# Mutating an antibody Fv against a DUF2277 domain-containing protein

Target, a DUF2277 domain-containing protein: MCRNITALRGLEPAATPEEIQAAALQYVRKVGGLSSISAATRPAVDEAVAEIAAATTRLLERLPERKVPPKTVPPLRRPEVVARLHAHD

Starting Fv: VH: EVQLVQSGAEVKKPGESLKISCKGSGYTFNLFGMGWVRQMPGKGLEWMGDIQPYNSKTTYSEKFKVQVTISADKSISTAYLQWSSLKASDTAMYYCARLWILPIYGDDRYFDYWGQGTLVTVSS VL: DIVMTQTPLSLSVTPGQPASISCRSSQSLLDSKGFSYLHWYLQKPGQSPQLLIYKVSNRASGVPDRFSGSGSGTDFTLKISRVEAEDVGVYYCSQYLQGTSTFGQGTKVEIK

A model of the two together, with the target as the first chain:
Amino acid sequence: MCRNITALRGLEPAATPEEIQAAALQYVRKVGGLSSISAATRPAVDEAVAEIAAATTRLLERLPERKVPPKTVPPLRRPEVVARLHAHD
Amino acid sequence: EVQLVQSGAEVKKPGESLKISCKGSGYTFNLFGMGWVRQMPGKGLEWMGDIQPYNSKTTYSEKFKVQVTISADKSISTAYLQWSSLKASDTAMYYCARLWILPIYGDDRYFDYWGQGTLVTVSS
Amino acid sequence: DIVMTQTPLSLSVTPGQPASISCRSSQSLLDSKGFSYLHWYLQKPGQSPQLLIYKVSNRASGVPDRFSGSGSGTDFTLKISRVEAEDVGVYYCSQYLQGTSTFGQGTKVEIK
Repeated sequence: MCRNITALRGLEPAATPEEIQAAALQYVRKVGGLSSISAATRPAVDEAVAEIAAATTRLLERLPERKVPPKTVPPLRRPEVVARLHAHD
Repeated sequence: EVQLVQSGAEVKKPGESLKISCKGSGYTFNLFGMGWVRQMPGKGLEWMGDIQPYNSKTTYSEKFKVQVTISADKSISTAYLQWSSLKASDTAMYYCARLWILPIYGDDRYFDYWGQGTLVTVSS
Repeated sequence: DIVMTQTPLSLSVTPGQPASISCRSSQSLLDSKGFSYLHWYLQKPGQSPQLLIYKVSNRASGVPDRFSGSGSGTDFTLKISRVEAEDVGVYYCSQYLQGTSTFGQGTKVEIK
């Protein structure tokens, strides 16, 4: 499946809000044991994603500039993954 | 604490230009959008449009599309609403509101924090 | 644009009594996942609007549990189980589906 949790530091262009949010959501779903998001769980998921994305943004801003770009590319930058993500359920 | 602080009240004449501002603080500015809402005297709320500061993507209400310009400067966490030529009918209260835009799995959006409003008065 | 129609437009309530506000959309507000995009805002006299209920039934931070939202598709309801003086103001329903947002006309709630 999509591996949105990946190295985001030092990307060119820099990690987007969507890439940071996708990583946060993957973390929340895994830790929460959520195969799907229901009306009952969505408020908690949305709040957690927002907080984790904010913390991740601060982390990436505060870490020293990376000398060598990461070897991997976030899934959301690949056209085939973007198309699959829209169909992804 | 999340705060949206708008520029002060404006008194203008028809035909003049105007740019009002909304500065966000207490949150990660680029993770959210910013919307603009008009309230004419004694009337309800009207969505004018919004912007995602991260990529400058703007969406306008059809009613306001050619009347105003929405922009943002993410380096100072500020969004703007701008008229090139004001009309008397632009007299209103204008609110900015933070747009929740984190639904990477859906299109759900809503305005969770609001500025204090900027009163714009346009009269001869 | 999706038209949001509120009823009633004005409501005068005895303190401690329940109140109910209806909102109807001209198109379904369901997304492909079965979530509805209906929100409620309150504008107290002389104040900015504030988020009250989001995604039909979720209370915003600090909103008392006497406020509840329900509904699906095109028909939605905001209920106040016991109206208090601080609940006076204009209530707006709103949607933000498909990249545009619209508000209902507002329902003015007063204490009689």

The site was largely helical, running from a patch around Pro17, Ala53 and Thr57, past Gln21 and Leu25, to the charged pair Arg42 and Asp46. Heavy-chain loops covered most of it, and the light chain met the charged end.

Binder residues carry H: or L: for the heavy or light chain, numbered sequentially along each; target residues have no prefix. All structures and outcomes here were predicted computationally, and none was measured. Each trial was built on, and compared with, the best design so far, called the reference.

## Trial 1: H:leucine 102 to lysine, L:phenylalanine 35 to glutamine

H:Leu102 grazed Gln21, while L:Phe35 lay against Ser38, Ala39 and Arg42. Making both polar brought a large predicted loss. No reliable pose emerged, so lost hydrophobic packing was only a possible explanation.

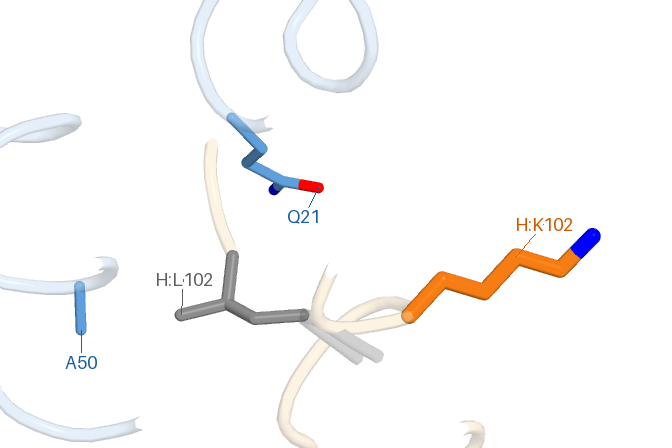
H:leucine 102 to lysine, overlaid on the reference pose near Gln21 and Ala50, with the old side chain gray, the new orange and target residues blue. Only one of the repeated predictions is pictured each time, with dashes for its possible hydrogen bonds; some don't hold up in repeat predictions, and the text doesn't count them.

## Trial 2: H:tryptophan 100 to arginine, L:phenylalanine 35 to tyrosine

H:Trp100 rested on Asp46 and Ala50, and L:Phe35 on Ser38, Ala39 and Arg42. Predicted binding was reduced. The variant could not be placed with confidence, and neither mutation could be singled out.

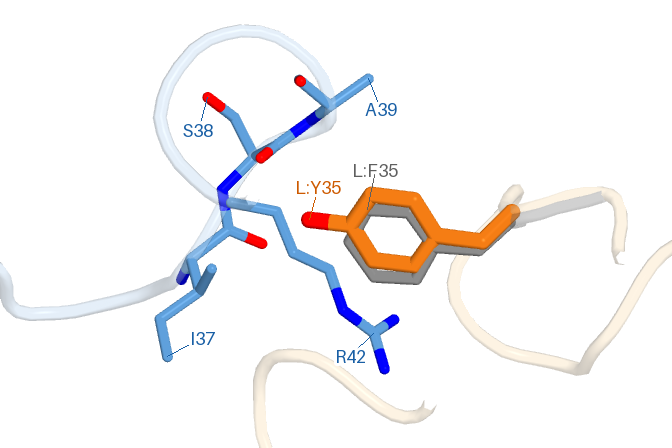
L:phenylalanine 35 to tyrosine, overlaid on the reference pose near Ser38, Ala39 and Arg42.

## Trial 3: L:lysine 55 to arginine

L:Lys55, in CDR-L2, formed a salt bridge with Asp46 but sat near the like charge of Arg42. Arginine improved predicted binding and was kept. It preserved the bridge and packed against Arg42, as H:Asp108 now did too. That packing presumably outweighed the remaining repulsion.

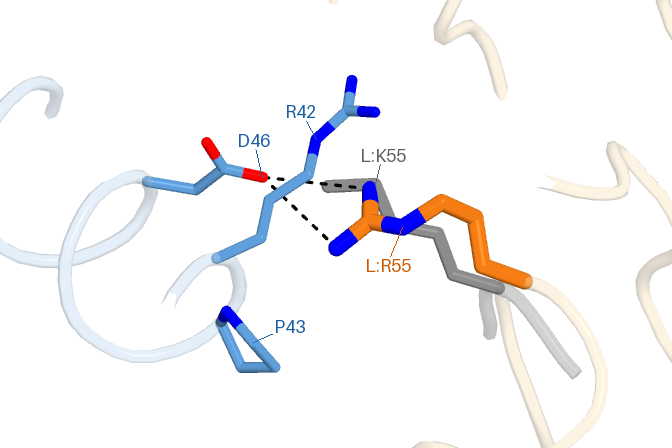
L:lysine 55 to arginine beside Arg42, Pro43 and Asp46.

## Trial 4: L:phenylalanine 35 to tyrosine, L:serine 101 to leucine

L:Phe35 touched Ser38, Ala39 and Arg42; L:Ser101, in CDR-L3, had no consistent partner. The variant was predicted to bind far worse, and its pose was uncertain. L:Tyr35 had now featured in two losses, suggesting an unwelcome hydroxyl, though it was never tested alone.

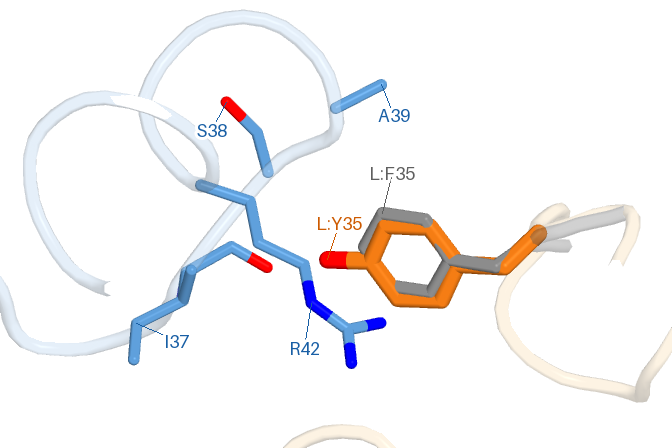
L:phenylalanine 35 to tyrosine, superposed on the reference near Ser38, Ala39 and Arg42.

## Trial 5: H:tyrosine 105 to phenylalanine, L:arginine 55 to lysine

H:Tyr105 leaned on Ile37, while L:Arg55 engaged Arg42 and Asp46. The result was a predicted loss. Phenylalanine reached Leu25, Ile37 and Arg42, and lysine kept the salt bridge, but L:Lys55 and H:Asp108 no longer packed against Arg42, and H:Leu102 left Val49. Undoing trial 3 may have been explanation enough.

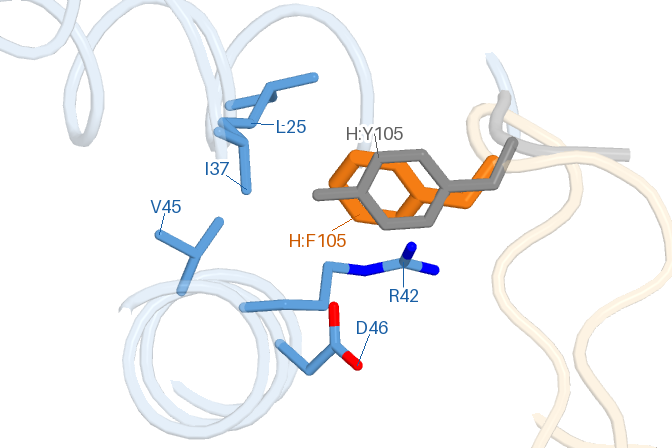
H:tyrosine 105 to phenylalanine among Leu25, Ile37 and Arg42.

## Trial 6: H:tryptophan 100 to arginine

H:Trp100, in CDR-H3, lay against Asp46. Replacing it alone sharply reduced predicted binding and left no dependable pose. Despite the neighbouring acid, the position apparently needed a broad ring more than a positive charge.

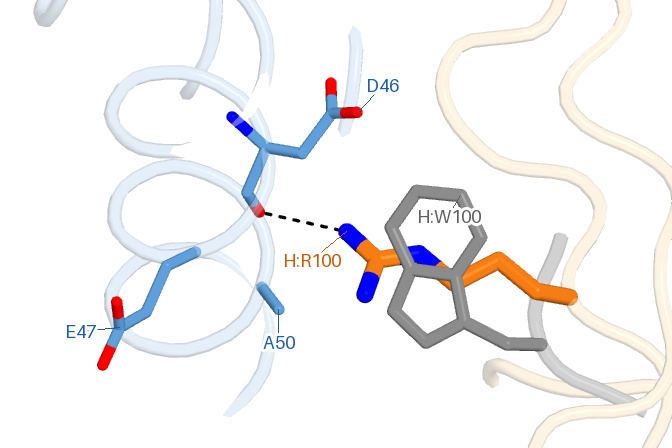
H:tryptophan 100 to arginine near Asp46, Glu47 and Ala50.

## Trial 7: H:tryptophan 100 to asparagine, H:leucine 102 to threonine

Both original residues touched Asp46, and H:Leu102 also met Gln21 and Val49. A large predicted loss followed. No trustworthy pose was found, but two small polar residues probably removed too much of the loop's packing surface.

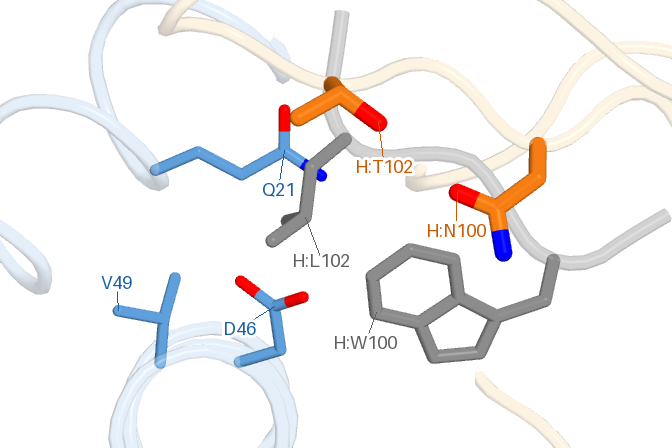
H:tryptophan 100 to asparagine and H:leucine 102 to threonine near Gln21, Asp46 and Val49.

## Trial 8: H:tyrosine 54 to isoleucine

H:Tyr54, in CDR-H2, covered Thr16, Pro17 and Glu18 and hydrogen-bonded to the last. The isoleucine variant was predicted to bind far worse and had no reliable placement. Hydrophobicity alone seemed a poor substitute for tyrosine's flat ring and hydroxyl.

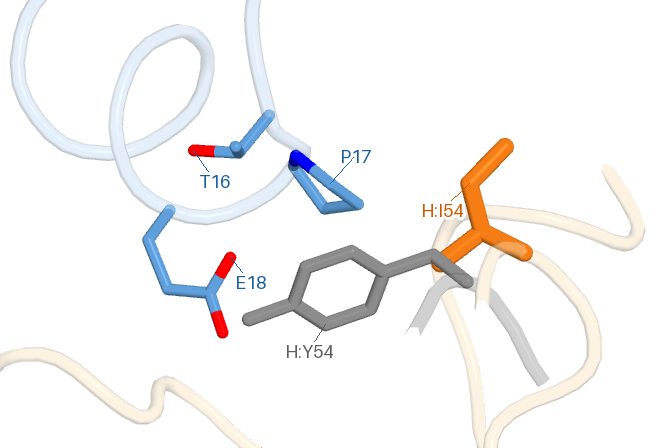
H:tyrosine 54 to isoleucine beside Thr16, Pro17 and Glu18.

## Trial 9: H:threonine 28 to valine, H:isoleucine 104 to threonine

H:Thr28 touched Thr57, and H:Ile104 sat on Ala22 and Leu25. Predicted binding was essentially unchanged, so the reference stayed. Valine spread across Ala54, Thr57 and Arg58, whereas H:Thr104 only brushed Leu25 and H:Asp108 lost its packing against Arg42. Opposing effects may have cancelled.

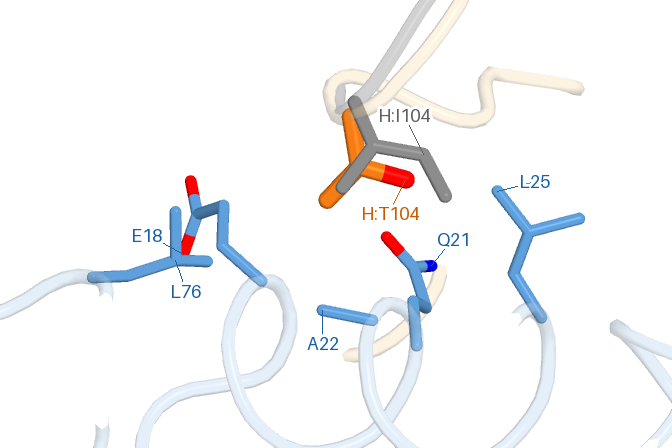
H:isoleucine 104 to threonine near Gln21, Ala22 and Leu25.

## Trial 10: H:tyrosine 105 to leucine, L:asparagine 58 to phenylalanine

H:Tyr105 contacted Ile37, and L:Asn58 skimmed Pro43. Together the mutations reduced predicted binding. Leucine traded Ile37 for Leu25 and Arg42, while phenylalanine met Ala39 and Pro43. These contacts did not readily explain the loss.

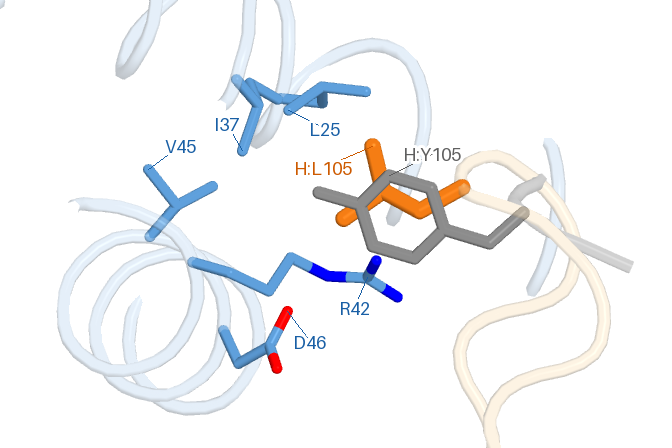
H:tyrosine 105 to leucine among Leu25, Ile37 and Arg42.

## Trial 11: H:leucine 102 to methionine, L:arginine 55 to leucine

H:Leu102 touched Gln21, Asp46 and Val49; L:Arg55 paired with Asp46 and lay against Arg42. This variant gave a predicted gain and became the reference. Methionine retained Val49 and L:Leu55 retained Arg42, although the salt bridge disappeared, as did H:Tyr54's packing against Glu18. Relieving repulsion beside Arg42 may have repaid those losses, but flexible methionine could also have helped.

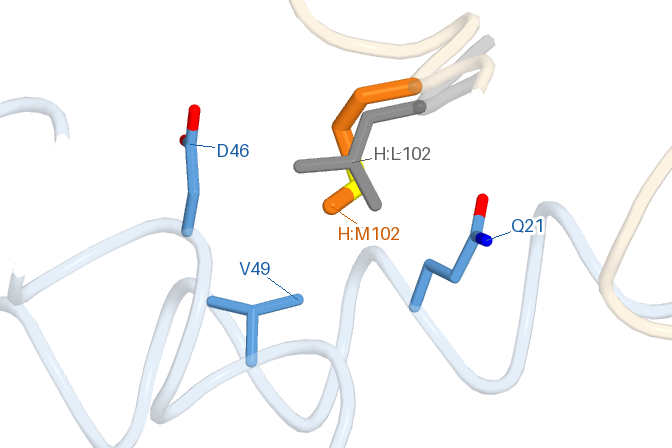
H:leucine 102 to methionine near Gln21, Asp46 and Val49.

## Trial 12: H:threonine 28 to alanine, H:tyrosine 105 to tryptophan

H:Thr28 met Thr57, while H:Tyr105 now touched Leu25 and Arg42 and hydrogen-bonded to Asp46. Predicted binding fell. Alanine scarcely reached Thr57; tryptophan kept Arg42 and the hydrogen bond but exchanged Leu25 for Ile37. Either the trimmed contact or the bulkier ring could have been responsible.

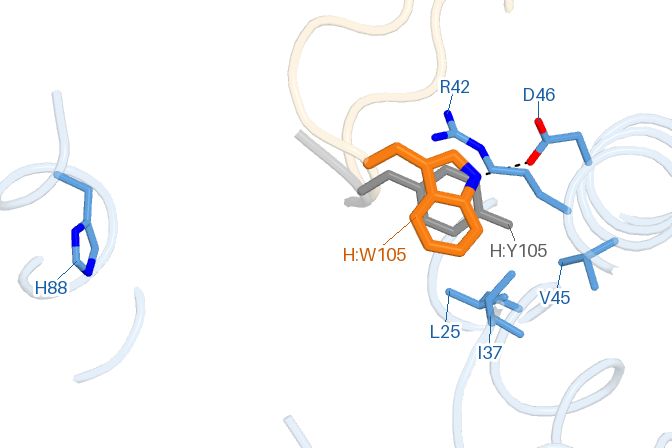
H:tyrosine 105 to tryptophan among Leu25, Ile37, Arg42 and Asp46.

## Trial 13: H:phenylalanine 32 to tyrosine, H:proline 103 to tyrosine

H:Phe32 had no stable target contact, and H:Pro103 rested on Glu18. Predicted binding improved, and both tyrosines were carried forward. H:Tyr32 merely grazed Ala50, but H:Tyr103 covered Glu18 and Gln21, and both it and H:Ile101 made backbone hydrogen bonds to Gln21. Removing proline may have let the backbone settle against that glutamine, though the mutations were not separated.

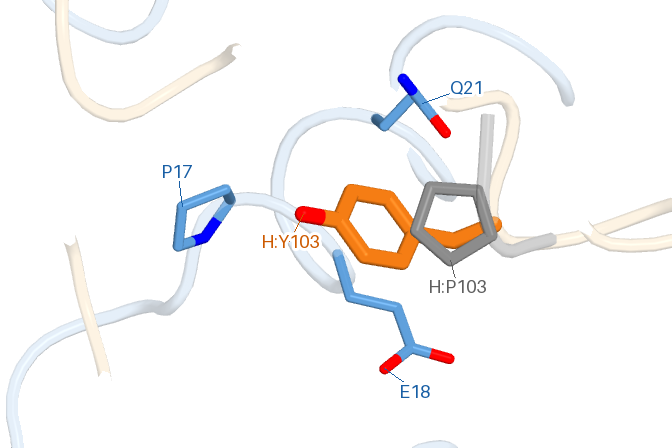
H:proline 103 to tyrosine beside Pro17, Glu18 and Gln21.

## Trial 14: H:leucine 31 to phenylalanine, H:tyrosine 103 to lysine

H:Leu31 nestled among Pro17, Ala53 and Ala54, while H:Tyr103 held Glu18 and Gln21. The predicted loss was large. Phenylalanine added Ile20, Gln21 and Thr57 but left Ala54. Glu18 gained a salt bridge from lysine and a hydrogen bond from H:Tyr54, yet lysine missed Gln21 and L:Leu55 lost Arg42. The new contacts apparently could not replace the earlier fit.

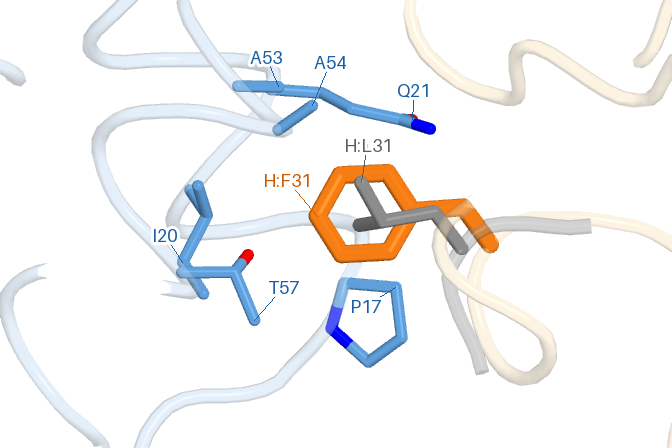
H:leucine 31 to phenylalanine among Pro17, Ile20, Ala53 and Ala54.

## Trial 15: H:leucine 31 to alanine, H:aspartate 108 to tryptophan

H:Leu31 contacted Pro17, Ala53 and Ala54; H:Asp108 formed a salt bridge with Arg42, close to the like-charged Asp46. The variant was predicted to bind worse. Alanine kept only Ala54, and tryptophan lay against Arg42. H:Thr28 gained contacts, but H:Tyr54, L:Phe35 and L:Leu55 shed some. An underfilled patch and the missing bridge were both plausible causes.

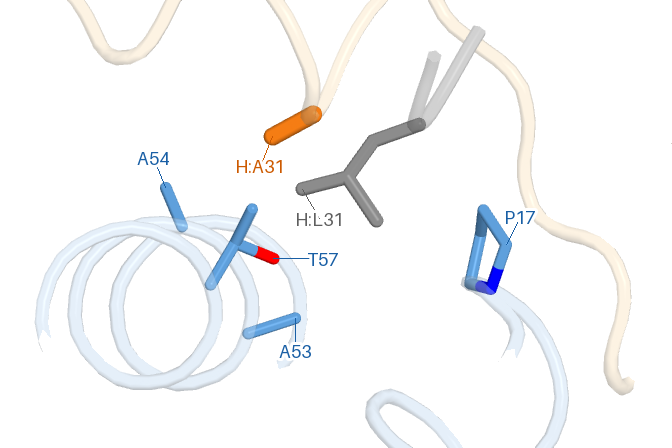
H:leucine 31 to alanine near Pro17, Ala53 and Ala54.

## Trial 16: H:leucine 31 to phenylalanine, H:tyrosine 110 to tryptophan

H:Leu31 occupied the same patch, and H:Tyr110 lightly touched Asp46. Predicted binding was greatly reduced. Phenylalanine again gave up Ala54 and reached Gln21, while H:Trp110 stayed marginal. H:Ile104 gained Gln21, but H:Trp100 lost Asp46. Two large losses sharing H:Phe31 suggested, without proving, that its ring fitted poorly.

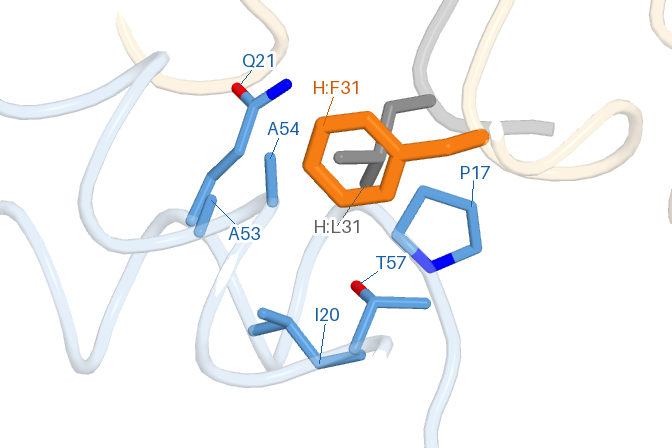
H:leucine 31 to phenylalanine beside Pro17, Gln21, Ala53 and Ala54.

## Trial 17: H:threonine 28 to valine, H:asparagine 30 to tyrosine

In CDR-H1, H:Thr28 touched Thr57 and H:Asn30 hardly reached Pro17. The pair produced a predicted gain and was kept. Valine covered Ala54, Thr57 and Arg58; tyrosine spanned Pro17 and Thr57 and hydrogen-bonded to the Ala15 backbone. H:Leu31 also picked up Ile20. Fuller coverage of this patch probably helped, though each mutation's share was unknown.

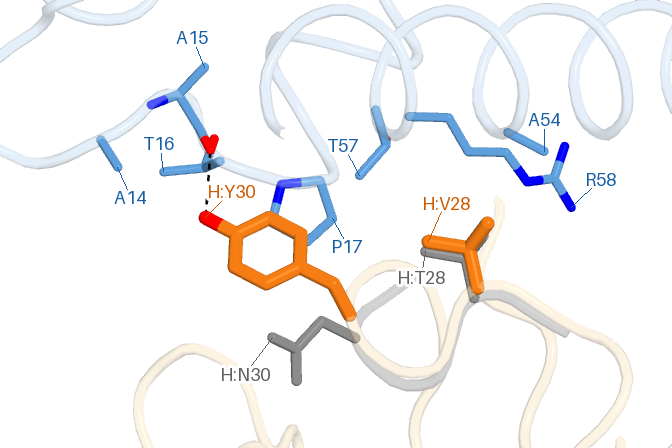
H:threonine 28 to valine and H:asparagine 30 to tyrosine near Ala15, Pro17, Ala54, Thr57 and Arg58.

## The final design

Trial 17 gave the best design, predicted to bind far better than the start, with a confidently modelled interface. Its new residues were H:Val28, H:Tyr30, H:Tyr32, H:Met102, H:Tyr103 and L:Leu55.

Final Fv: VH: EVQLVQSGAEVKKPGESLKISCKGSGYVFYLYGMGWVRQMPGKGLEWMGDIQPYNSKTTYSEKFKVQVTISADKSISTAYLQWSSLKASDTAMYYCARLWIMYIYGDDRYFDYWGQGTLVTVSS VL: DIVMTQTPLSLSVTPGQPASISCRSSQSLLDSKGFSYLHWYLQKPGQSPQLLIYLVSNRASGVPDRFSGSGSGTDFTLKISRVEAEDVGVYYCSQYLQGTSTFGQGTKVEIK

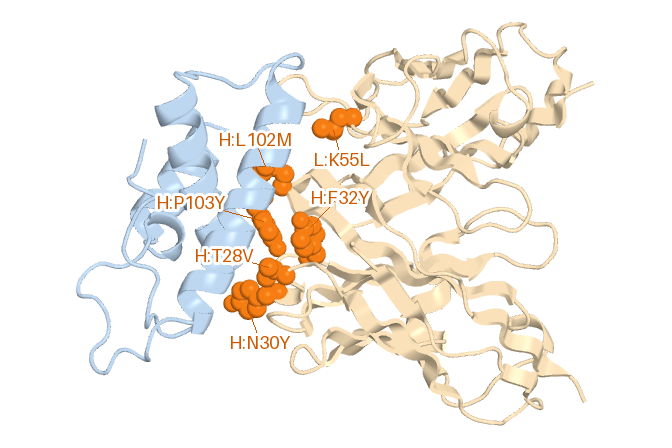
The final complex, with the target pale blue, the binder pale orange and side chains that differ from the start as orange spheres.

## What the predictions favored

Single mutations made the clearest case for two aromatics: H:Tyr54 over Thr16 and Pro17, and H:Trp100 near Ala50. Paired mutations pointed to aliphatic H:Val28 and H:Leu31 around Ala54, with H:Tyr30 alongside. In the middle of the site, the predictions favored hydrophobic H:Met102 on Val49, H:Tyr103 and backbone hydrogen bonds at Gln21, and H:Ile104 and H:Tyr105 over Leu25. Arg42 was best served by acidic H:Asp108 together with nonpolar L:Phe35 and L:Leu55.

The predictions argued against replacing either aromatic anchor and, less cleanly, against phenylalanine or alanine at H:31, lysine or threonine at H:102, substitutes for H:Tyr105, and added polarity at L:35. A nearby target acid was not reason enough to introduce a positive charge, especially at the cost of a well-packed ring.